Researcher: What surface does the binder cover? The target is a pyridoxamine 5'-phosphate oxidase family protein from an unclassified Nocardioides, possibly just one domain.

Target: MSDTGRLVDIDATESWALVGQQSVCRIAWTSGDGPVVIPVNHVVHDGALWVRTTAYSKMVREVDDVRVAVLVDDLDRTTHLGWSVQLRGIAQVHYHAEEVPEPVRALQTWAPGTRALWVELQPDQVTGRRLVADG

Starting minibinder: NELERLIEEFFNAYEKAHKLAEKIKDEKIKEEYFDIAINQLSYQKEFKKKYEKEGEISEEDYKKALKFFIKQLNKAIELLKEKIKEEQ

Structure prediction before any mutation:
Amino acid sequence: MSDTGRLVDIDATESWALVGQQSVCRIAWTSGDGPVVIPVNHVVHDGALWVRTTAYSKMVREVDDVRVAVLVDDLDRTTHLGWSVQLRGIAQVHYHAEEVPEPVRALQTWAPGTRALWVELQPDQVTGRRLVADG
Amino acid sequence: NELERLIEEFFNAYEKAHKLAEKIKDEKIKEEYFDIAINQLSYQKEFKKKYEKEGEISEEDYKKALKFFIKQLNKAIELLKEKIKEEQ
């Protein structure tokens, strides 16, 4: 095989399934001093991506009602084949637990004596790509 | 500018109130103060929306609201400091 791969589009249904199989994503947004990208744990529920953060994190302040991008991938470190999914849209911060679906709240443990907030992304763009070997 | 300063002051007060509440030993009181702080954040979000996206309030009205939310957070901070001392 040549050392070049071929990019193949992934439809939205498969893209969401792949995102749901992973527990870590990279979320990116524009901060006052430039773009920020950080890794966070995520869960998928009913067509939305959910991220837990501390109640006073800079994420809570900066992503509420702001356009963000999320990247989830699984690439082999040797072959560099695999897939990636980008999700883009306006993020919403949920301040009250009753706004967060119970299955989402139940999937993560909070540290005792702290309060977590949740960021929801219902993306308006889902772009999945798979890098497969030529042949 | 003054609006940016008030927004920064608001979030600083919010963070301080939360961090002090984390030090409270009585879990019921701790949750009460978490709720007070989070309610101010929810109100700030609503006024920001009205100012930035709906045009329903003026910049001066938003500043007045921020000053009020900051005042509520500062009251909570002082009460939290007293309660922390009482628990020591």

Modeller: A patch made largely of loops. The binder's first helix lies against the target's Ala55, Tyr56 and Arg61. Its second runs past the target's Gly113, Thr114, Arg115, Tyr95, Asp64 and Asp65. Every structure and binding effect here is a computational prediction, not a measurement.

Researcher: Each step edits the binder's template, the best design so far. Rate Tyr14 to Phe with Glu22 to Tyr.

Modeller: Very harmful, most likely. In the first helix, Tyr14 rests against the target's Ala55 and Tyr56 and hydrogen-bonds to the Ala55 backbone, while Glu22 grazes the target. Phe lacks the hydroxyl, which may matter, but the variant cannot be placed reliably, so its contacts are unknown.

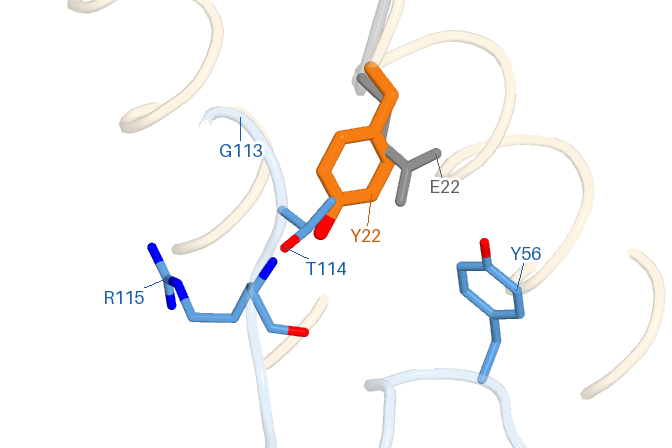
Glu22 to Tyr, overlaid on the template's pose near Tyr56 and Thr114, with the old side chain gray, the new one orange and target residues blue. Dashes in these pictures mark polar contacts in a single prediction; the text follows the consensus of the predictions, so the two can differ.

Researcher: Is Glu22 to Asn with Asn39 to Leu likely to gain or lose affinity?

Modeller: Likely to lose a lot. Glu22 only brushes the target's Tyr56, Gly113 and Thr114, and Asn39, in the second helix, brushes its His96. Such light contacts don't explain the drop, and no dependable pose emerges.

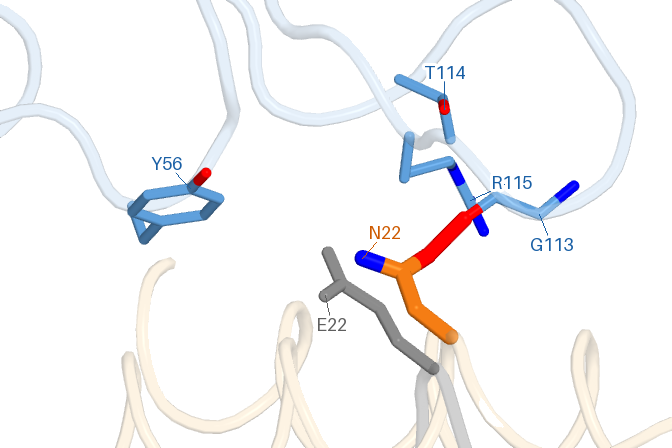
Glu22 to Asn, with the target's Tyr56, Gly113, Thr114 and Arg115.

Researcher: What would you anticipate from Phe11 to Asn with Lys53 to Glu?

Modeller: A steep predicted decline, with the pose left uncertain. Phe11 lies against the target's Arg61, and Lys53 forms a salt bridge with its Asp65. Losing the ring could hurt, as could facing one acid with another.

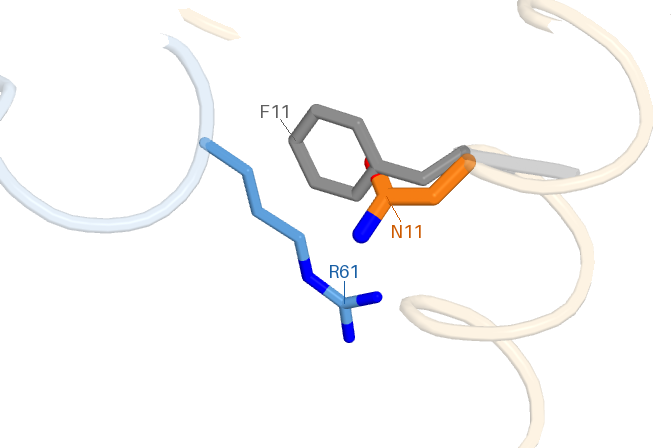
Phe11 to Asn, overlaid on the template's pose beside the target's Arg61.

Researcher: Tyr14 to Phe with Glu22 to Lys: good idea or bad?

Modeller: Bad; predicted binding drops sharply, and the placement is unreliable. The hydroxyl that can bond to the target's Ala55 is gone again, but position 22 also reverses charge, so the blame can't be assigned.

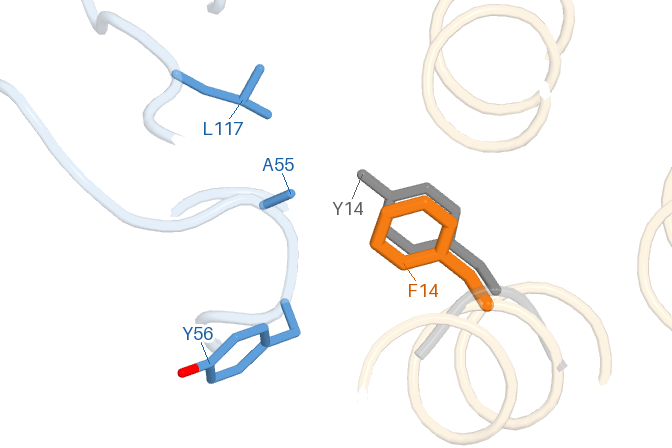
Tyr14 to Phe, with the target's Ala55, Tyr56 and Leu117.

Researcher: Rate Asp35 to Val with Ile38 to Met.

Modeller: Most likely very harmful. In the second helix, Asp35 pairs with the target's Arg115, and Ile38 sits against Tyr95 and Arg115. Val cannot form a salt bridge, and flexible Met may fit less snugly, though no trustworthy pose confirms either explanation.

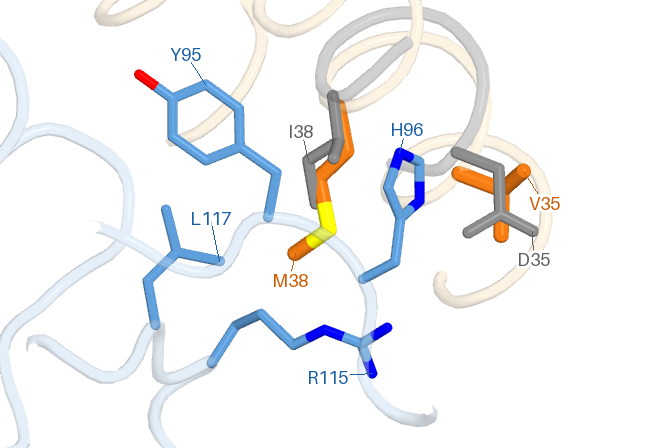
Asp35 to Val and Ile38 to Met, near the target's Tyr95, His96 and Arg115.

Researcher: Does Phe11 to Leu with Phe34 to Met gain or lose affinity?

Modeller: It likely loses heavily, and its position is unresolved. Phe11 covers the target's Arg61, and Phe34 its loop from Gly113 to Arg115. Both replacements are hydrophobic, so I suspect these arginines prefer flat rings beside them.

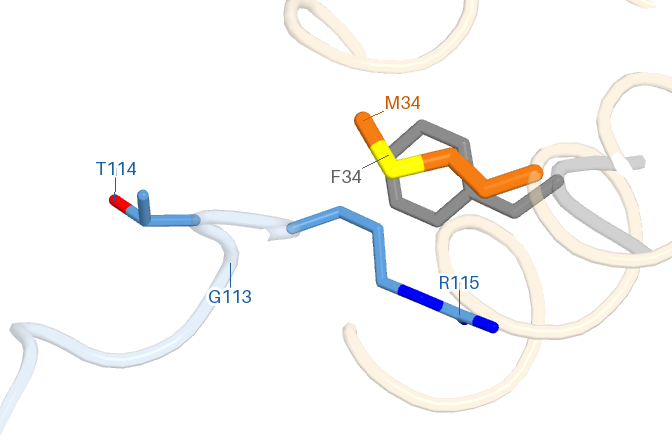
Phe34 to Met, with the target's Gly113, Thr114 and Arg115.

Researcher: And if you tried Glu8 to Asp with Phe11 to Val?

Modeller: I'd expect a large decline. Both original residues hold the target's Arg61, Glu8 by charge and Phe11 by packing. The shorter replacements may not reach it, although the model is too unsure of the pose to say.

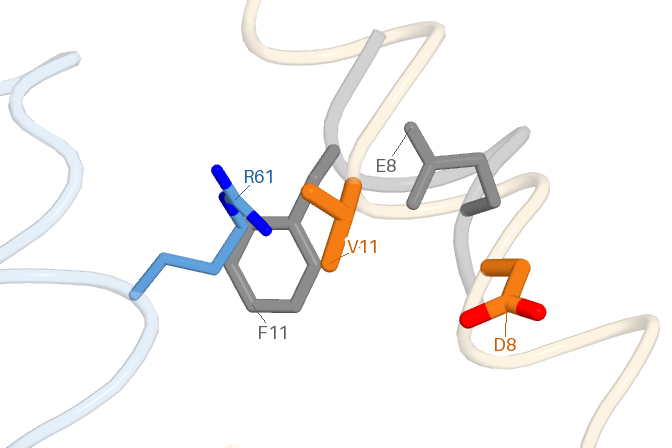
Glu8 to Asp and Phe11 to Val, beside the target's Arg61.

Researcher: Glu31 to Ala with Phe34 to Pro: good or bad for binding?

Modeller: Bad, with a severe predicted drop and no settled pose. The target's Arg115 loses both its salt bridge partner Glu31 and the Phe34 ring. Proline, lacking a backbone NH, may also distort the second helix.

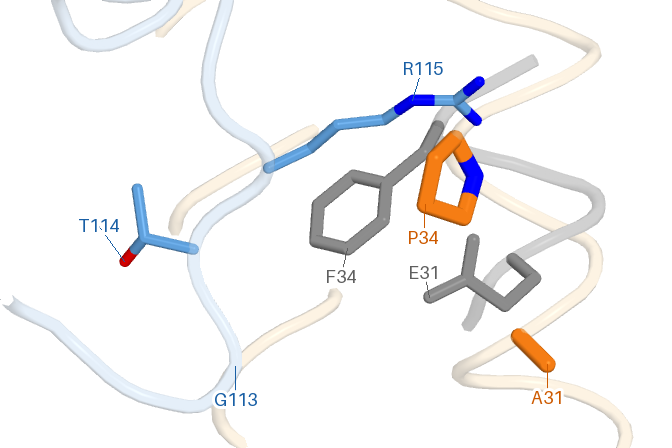
Glu31 to Ala and Phe34 to Pro, by the target's Gly113, Thr114 and Arg115.

Researcher: How do you rate Glu8 to Arg with Phe11 to Val?

Modeller: Strongly harmful, most likely. A positive charge replaces the acid paired with the target's Arg61, and the ring goes too. Repulsion is plausible, but the pose is doubtful, and Val11 fares badly alongside Asp8 as well.

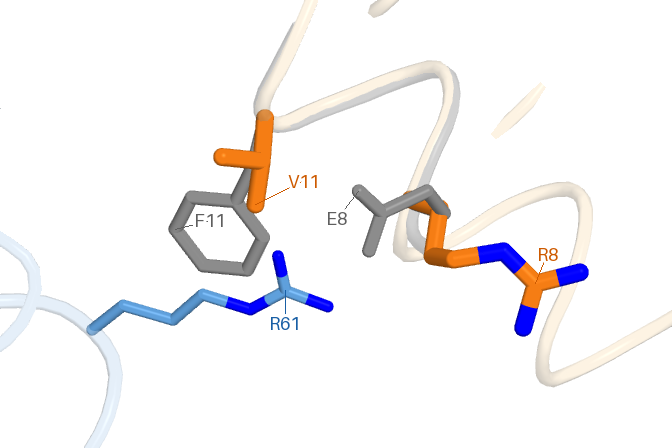
Glu8 to Arg and Phe11 to Val, overlaid on the template's pose at the target's Arg61.

Researcher: Assess Lys45 to Pro with Lys53 to Arg.

Modeller: Likely to lose much of its affinity. Lys45 touches the target's Tyr95, pairs with Asp64 and hydrogen-bonds to the Val93 backbone. Proline offers neither polar bond and may kink the helix. Arg53 keeps the charge facing the target's Asp65, but without a credible pose its effect is unclear.

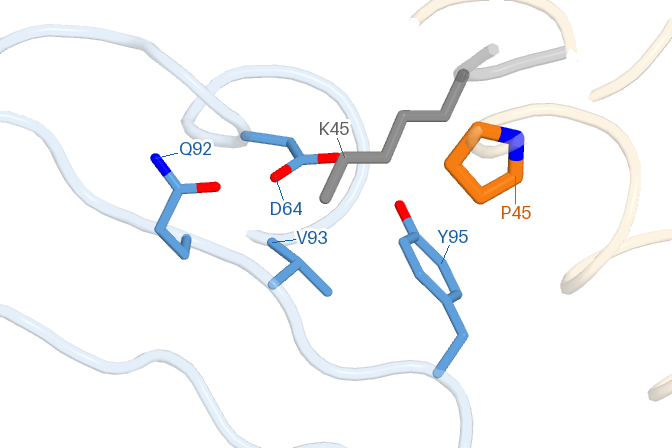
Lys45 to Pro, with the target's Asp64, Val93 and Tyr95.

Researcher: What do you anticipate for Phe11 to Leu with Glu31 to Phe?

Modeller: A major predicted decline, with no reliable placement. The target's Arg61 loses its neighbouring ring, and its Arg115 loses an acid. The new ring at 31 apparently doesn't compensate.

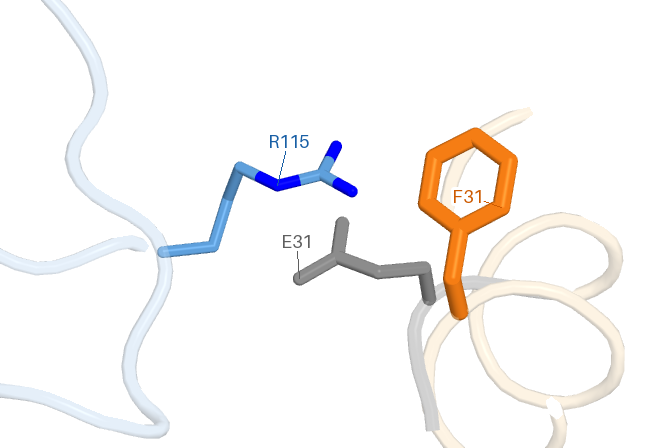
Glu31 to Phe, overlaid on the template's pose beside the target's Arg115.

Researcher: Is Glu31 to Arg with Leu41 to Asp a good idea?

Modeller: No; modelled binding plunges, and the pose is uncertain. Arg31 would bring like charge toward the target's Arg115. Leu41, in the second helix, rests on the target's Tyr95, where an acid would probably be costly to shield from water.

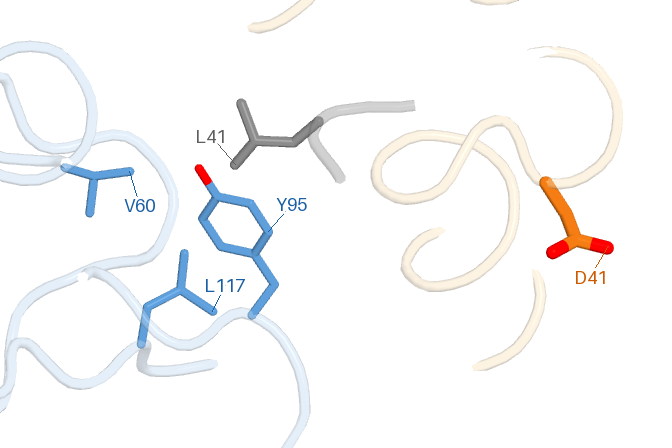
Leu41 to Asp, overlaid on the template's pose near the target's Val60, Tyr95 and Leu117.

Researcher: Rate Glu8 to Asp with Glu31 to Arg.

Modeller: Very harmful, in all likelihood. The acid paired with the target's Arg61 shortens, and the one paired with Arg115 turns positive. Both salt bridges could suffer, though the variant has no convincing pose to inspect.

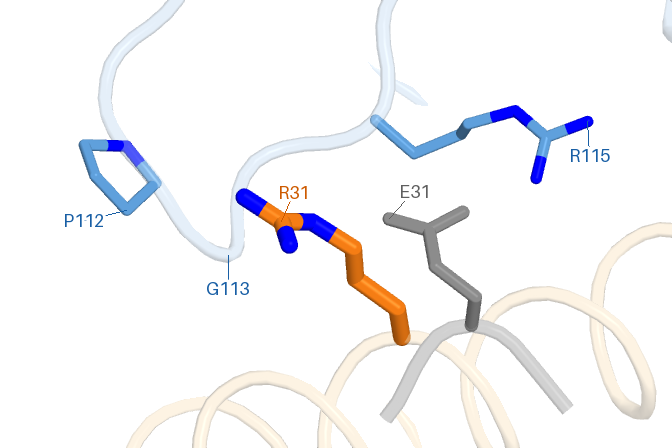
Glu31 to Arg, with the target's Pro112, Gly113 and Arg115.

Researcher: Would Glu22 to Phe with Lys45 to Arg gain or lose affinity?

Modeller: It likely loses a great deal, and cannot be placed with confidence. Arg keeps the charge but may not fit where Lys45 meets the target's Asp64 and Val93. Then again, every variant replacing Glu22 so far fares badly, always with a companion edit.

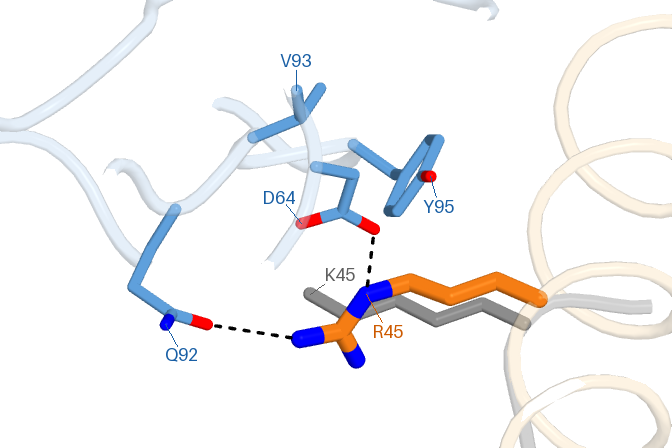
Lys45 to Arg, with the target's Asp64, Val93 and Tyr95.

Researcher: What would you anticipate from Glu15 to Val with Lys19 to Gln?

Modeller: A large predicted improvement, and this becomes the template. Both original first-helix residues lie against the target's Tyr56. Val15 keeps that contact, while Gln19 only skims it. A compact nonpolar group may suit the ring better than an acid, though neither edit is isolated. The binder also loses the His18 contact with the target's Ala55 and the Lys45 bond to its Val93, so contacts alone don't explain the gain.

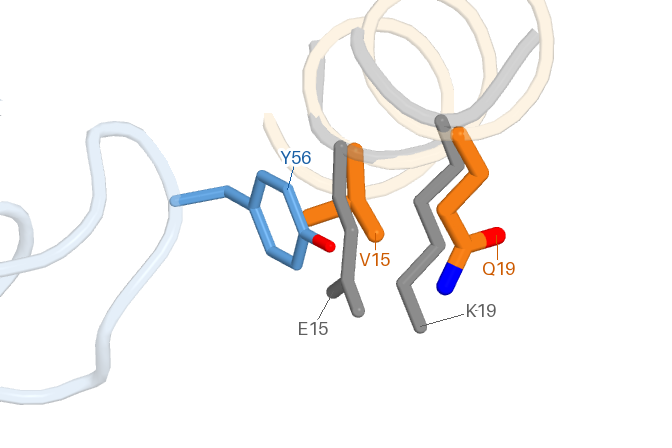
Glu15 to Val and Lys19 to Gln, beside the target's Tyr56.

Researcher: Glu31 to Ser with Leu41 to Val: good idea or bad?

Modeller: Bad; predicted binding falls far below the template's. Ser31 hydrogen-bonds to the target's Arg115 in place of the salt bridge, and the smaller Val41 still meets Tyr95. The binder's Ser42 gains contact with His96, and Lys45 regains its Val93 bond. I infer that these don't make up for lost charge, lost bulk or both.

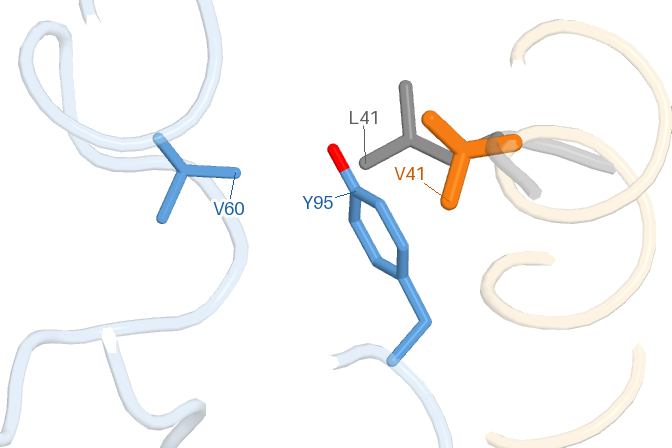
Leu41 to Val, with the target's Val60 and Tyr95.

Researcher: Rate Ser42 to Glu with Lys49 to Arg.

Modeller: Beneficial, most likely, and both carry forward into the template. In the second helix, Ser42 touches the target's Tyr95. Glu42 keeps that contact and also lies against His96 and hydrogen-bonds to it, which may outweigh the like charge of the target's nearby Glu99. Lys49 has no lasting contact, and Arg49 just grazes Asp65. The binder's Lys45 trades its Asp64 salt bridge for a bond to the Arg61 backbone. The credit belongs to the pair.

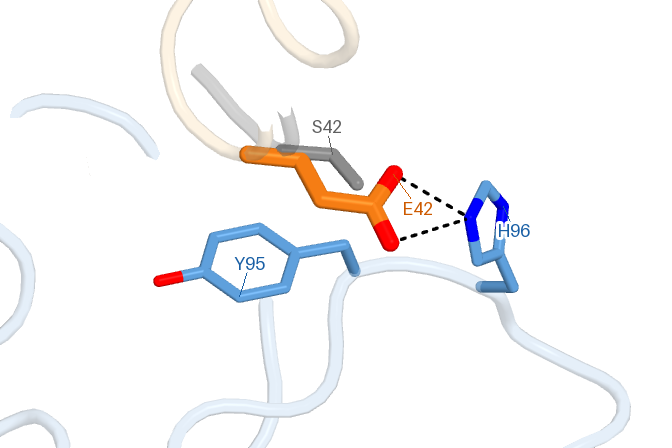
Ser42 to Glu, with the target's Tyr95 and His96.

Researcher: Assess Tyr14 to Val with Leu41 to Met.

Modeller: Likely to lose affinity. Val14 gives up the packing and hydrogen bond at the target's Ala55 and scarcely reaches Tyr56, while Met41 still rests on Tyr95. The binder's Lys45 swaps back from the Arg61 backbone to Asp64. Losing the tyrosine seems the likelier cause, consistent with the Phe14 variants.

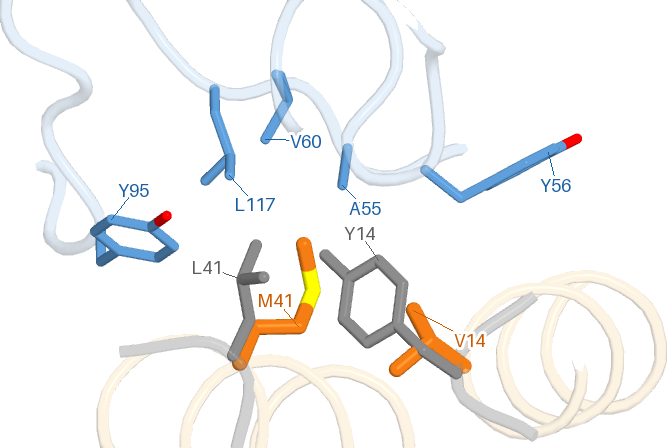
Tyr14 to Val and Leu41 to Met, near the target's Ala55, Tyr56 and Tyr95.

Researcher: And if you tried Phe11 to Trp with Lys30 to His?

Modeller: Essentially no predicted change, so the template stays. Trp11 keeps the contact with the target's Arg61 and extends to Tyr56. His30, like Lys30 in this template, merely brushes Gly113. Set beside the Asn, Leu and Val variants, this suggests position 11 needs an aromatic ring, with no evident reward for a larger one.

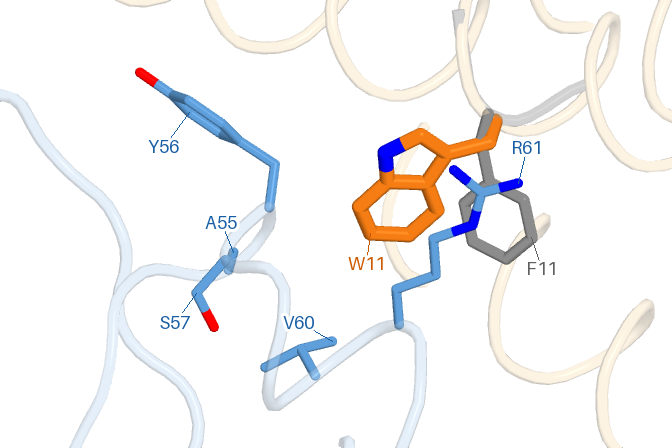
Phe11 to Trp, with the target's Tyr56 and Arg61.

Researcher: Which design is best overall?

Modeller: The one carrying Glu15 to Val, Lys19 to Gln, Ser42 to Glu and Lys49 to Arg. It is predicted to bind far better than the start, with a confidently modelled interface.

Final design: NELERLIEEFFNAYVKAHQLAEKIKDEKIKEEYFDIAINQLEYQKEFKRKYEKEGEISEEDYKKALKFFIKQLNKAIELLKEKIKEEQ

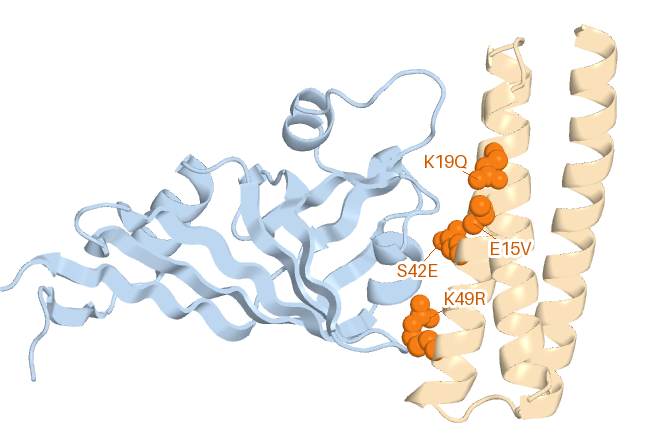
The final complex, with the target pale blue, the binder pale orange and side chains that differ from the start as orange spheres.

Researcher: So what does this target want from a binder?

Modeller: The predictions favor acids and aromatic rings at its arginines: the binder's Glu8 and Phe11 (or Trp) at Arg61, and Glu31, Asp35 and Phe34 at Arg115. Around the target's Tyr56, they favor Tyr14, which also bonds to the Ala55 backbone, Val15 accompanied by Gln19, His18, and Glu22, which hydrogen-bonds to Tyr56 in the final design.

The target's Tyr95 suits the hydrophobic Ile38 and Leu41, with Glu42 reaching on to His96. Its Asp64 and Asp65 suit positive neighbours, the binder's Lys45, Arg49 and Lys53.

The predictions argue against removing or reversing the paired charges, replacing the interface rings with smaller or nonaromatic groups, dropping the Tyr14 hydroxyl, and putting proline in the second helix. Because the edits all come in pairs, each single-position preference remains an inference.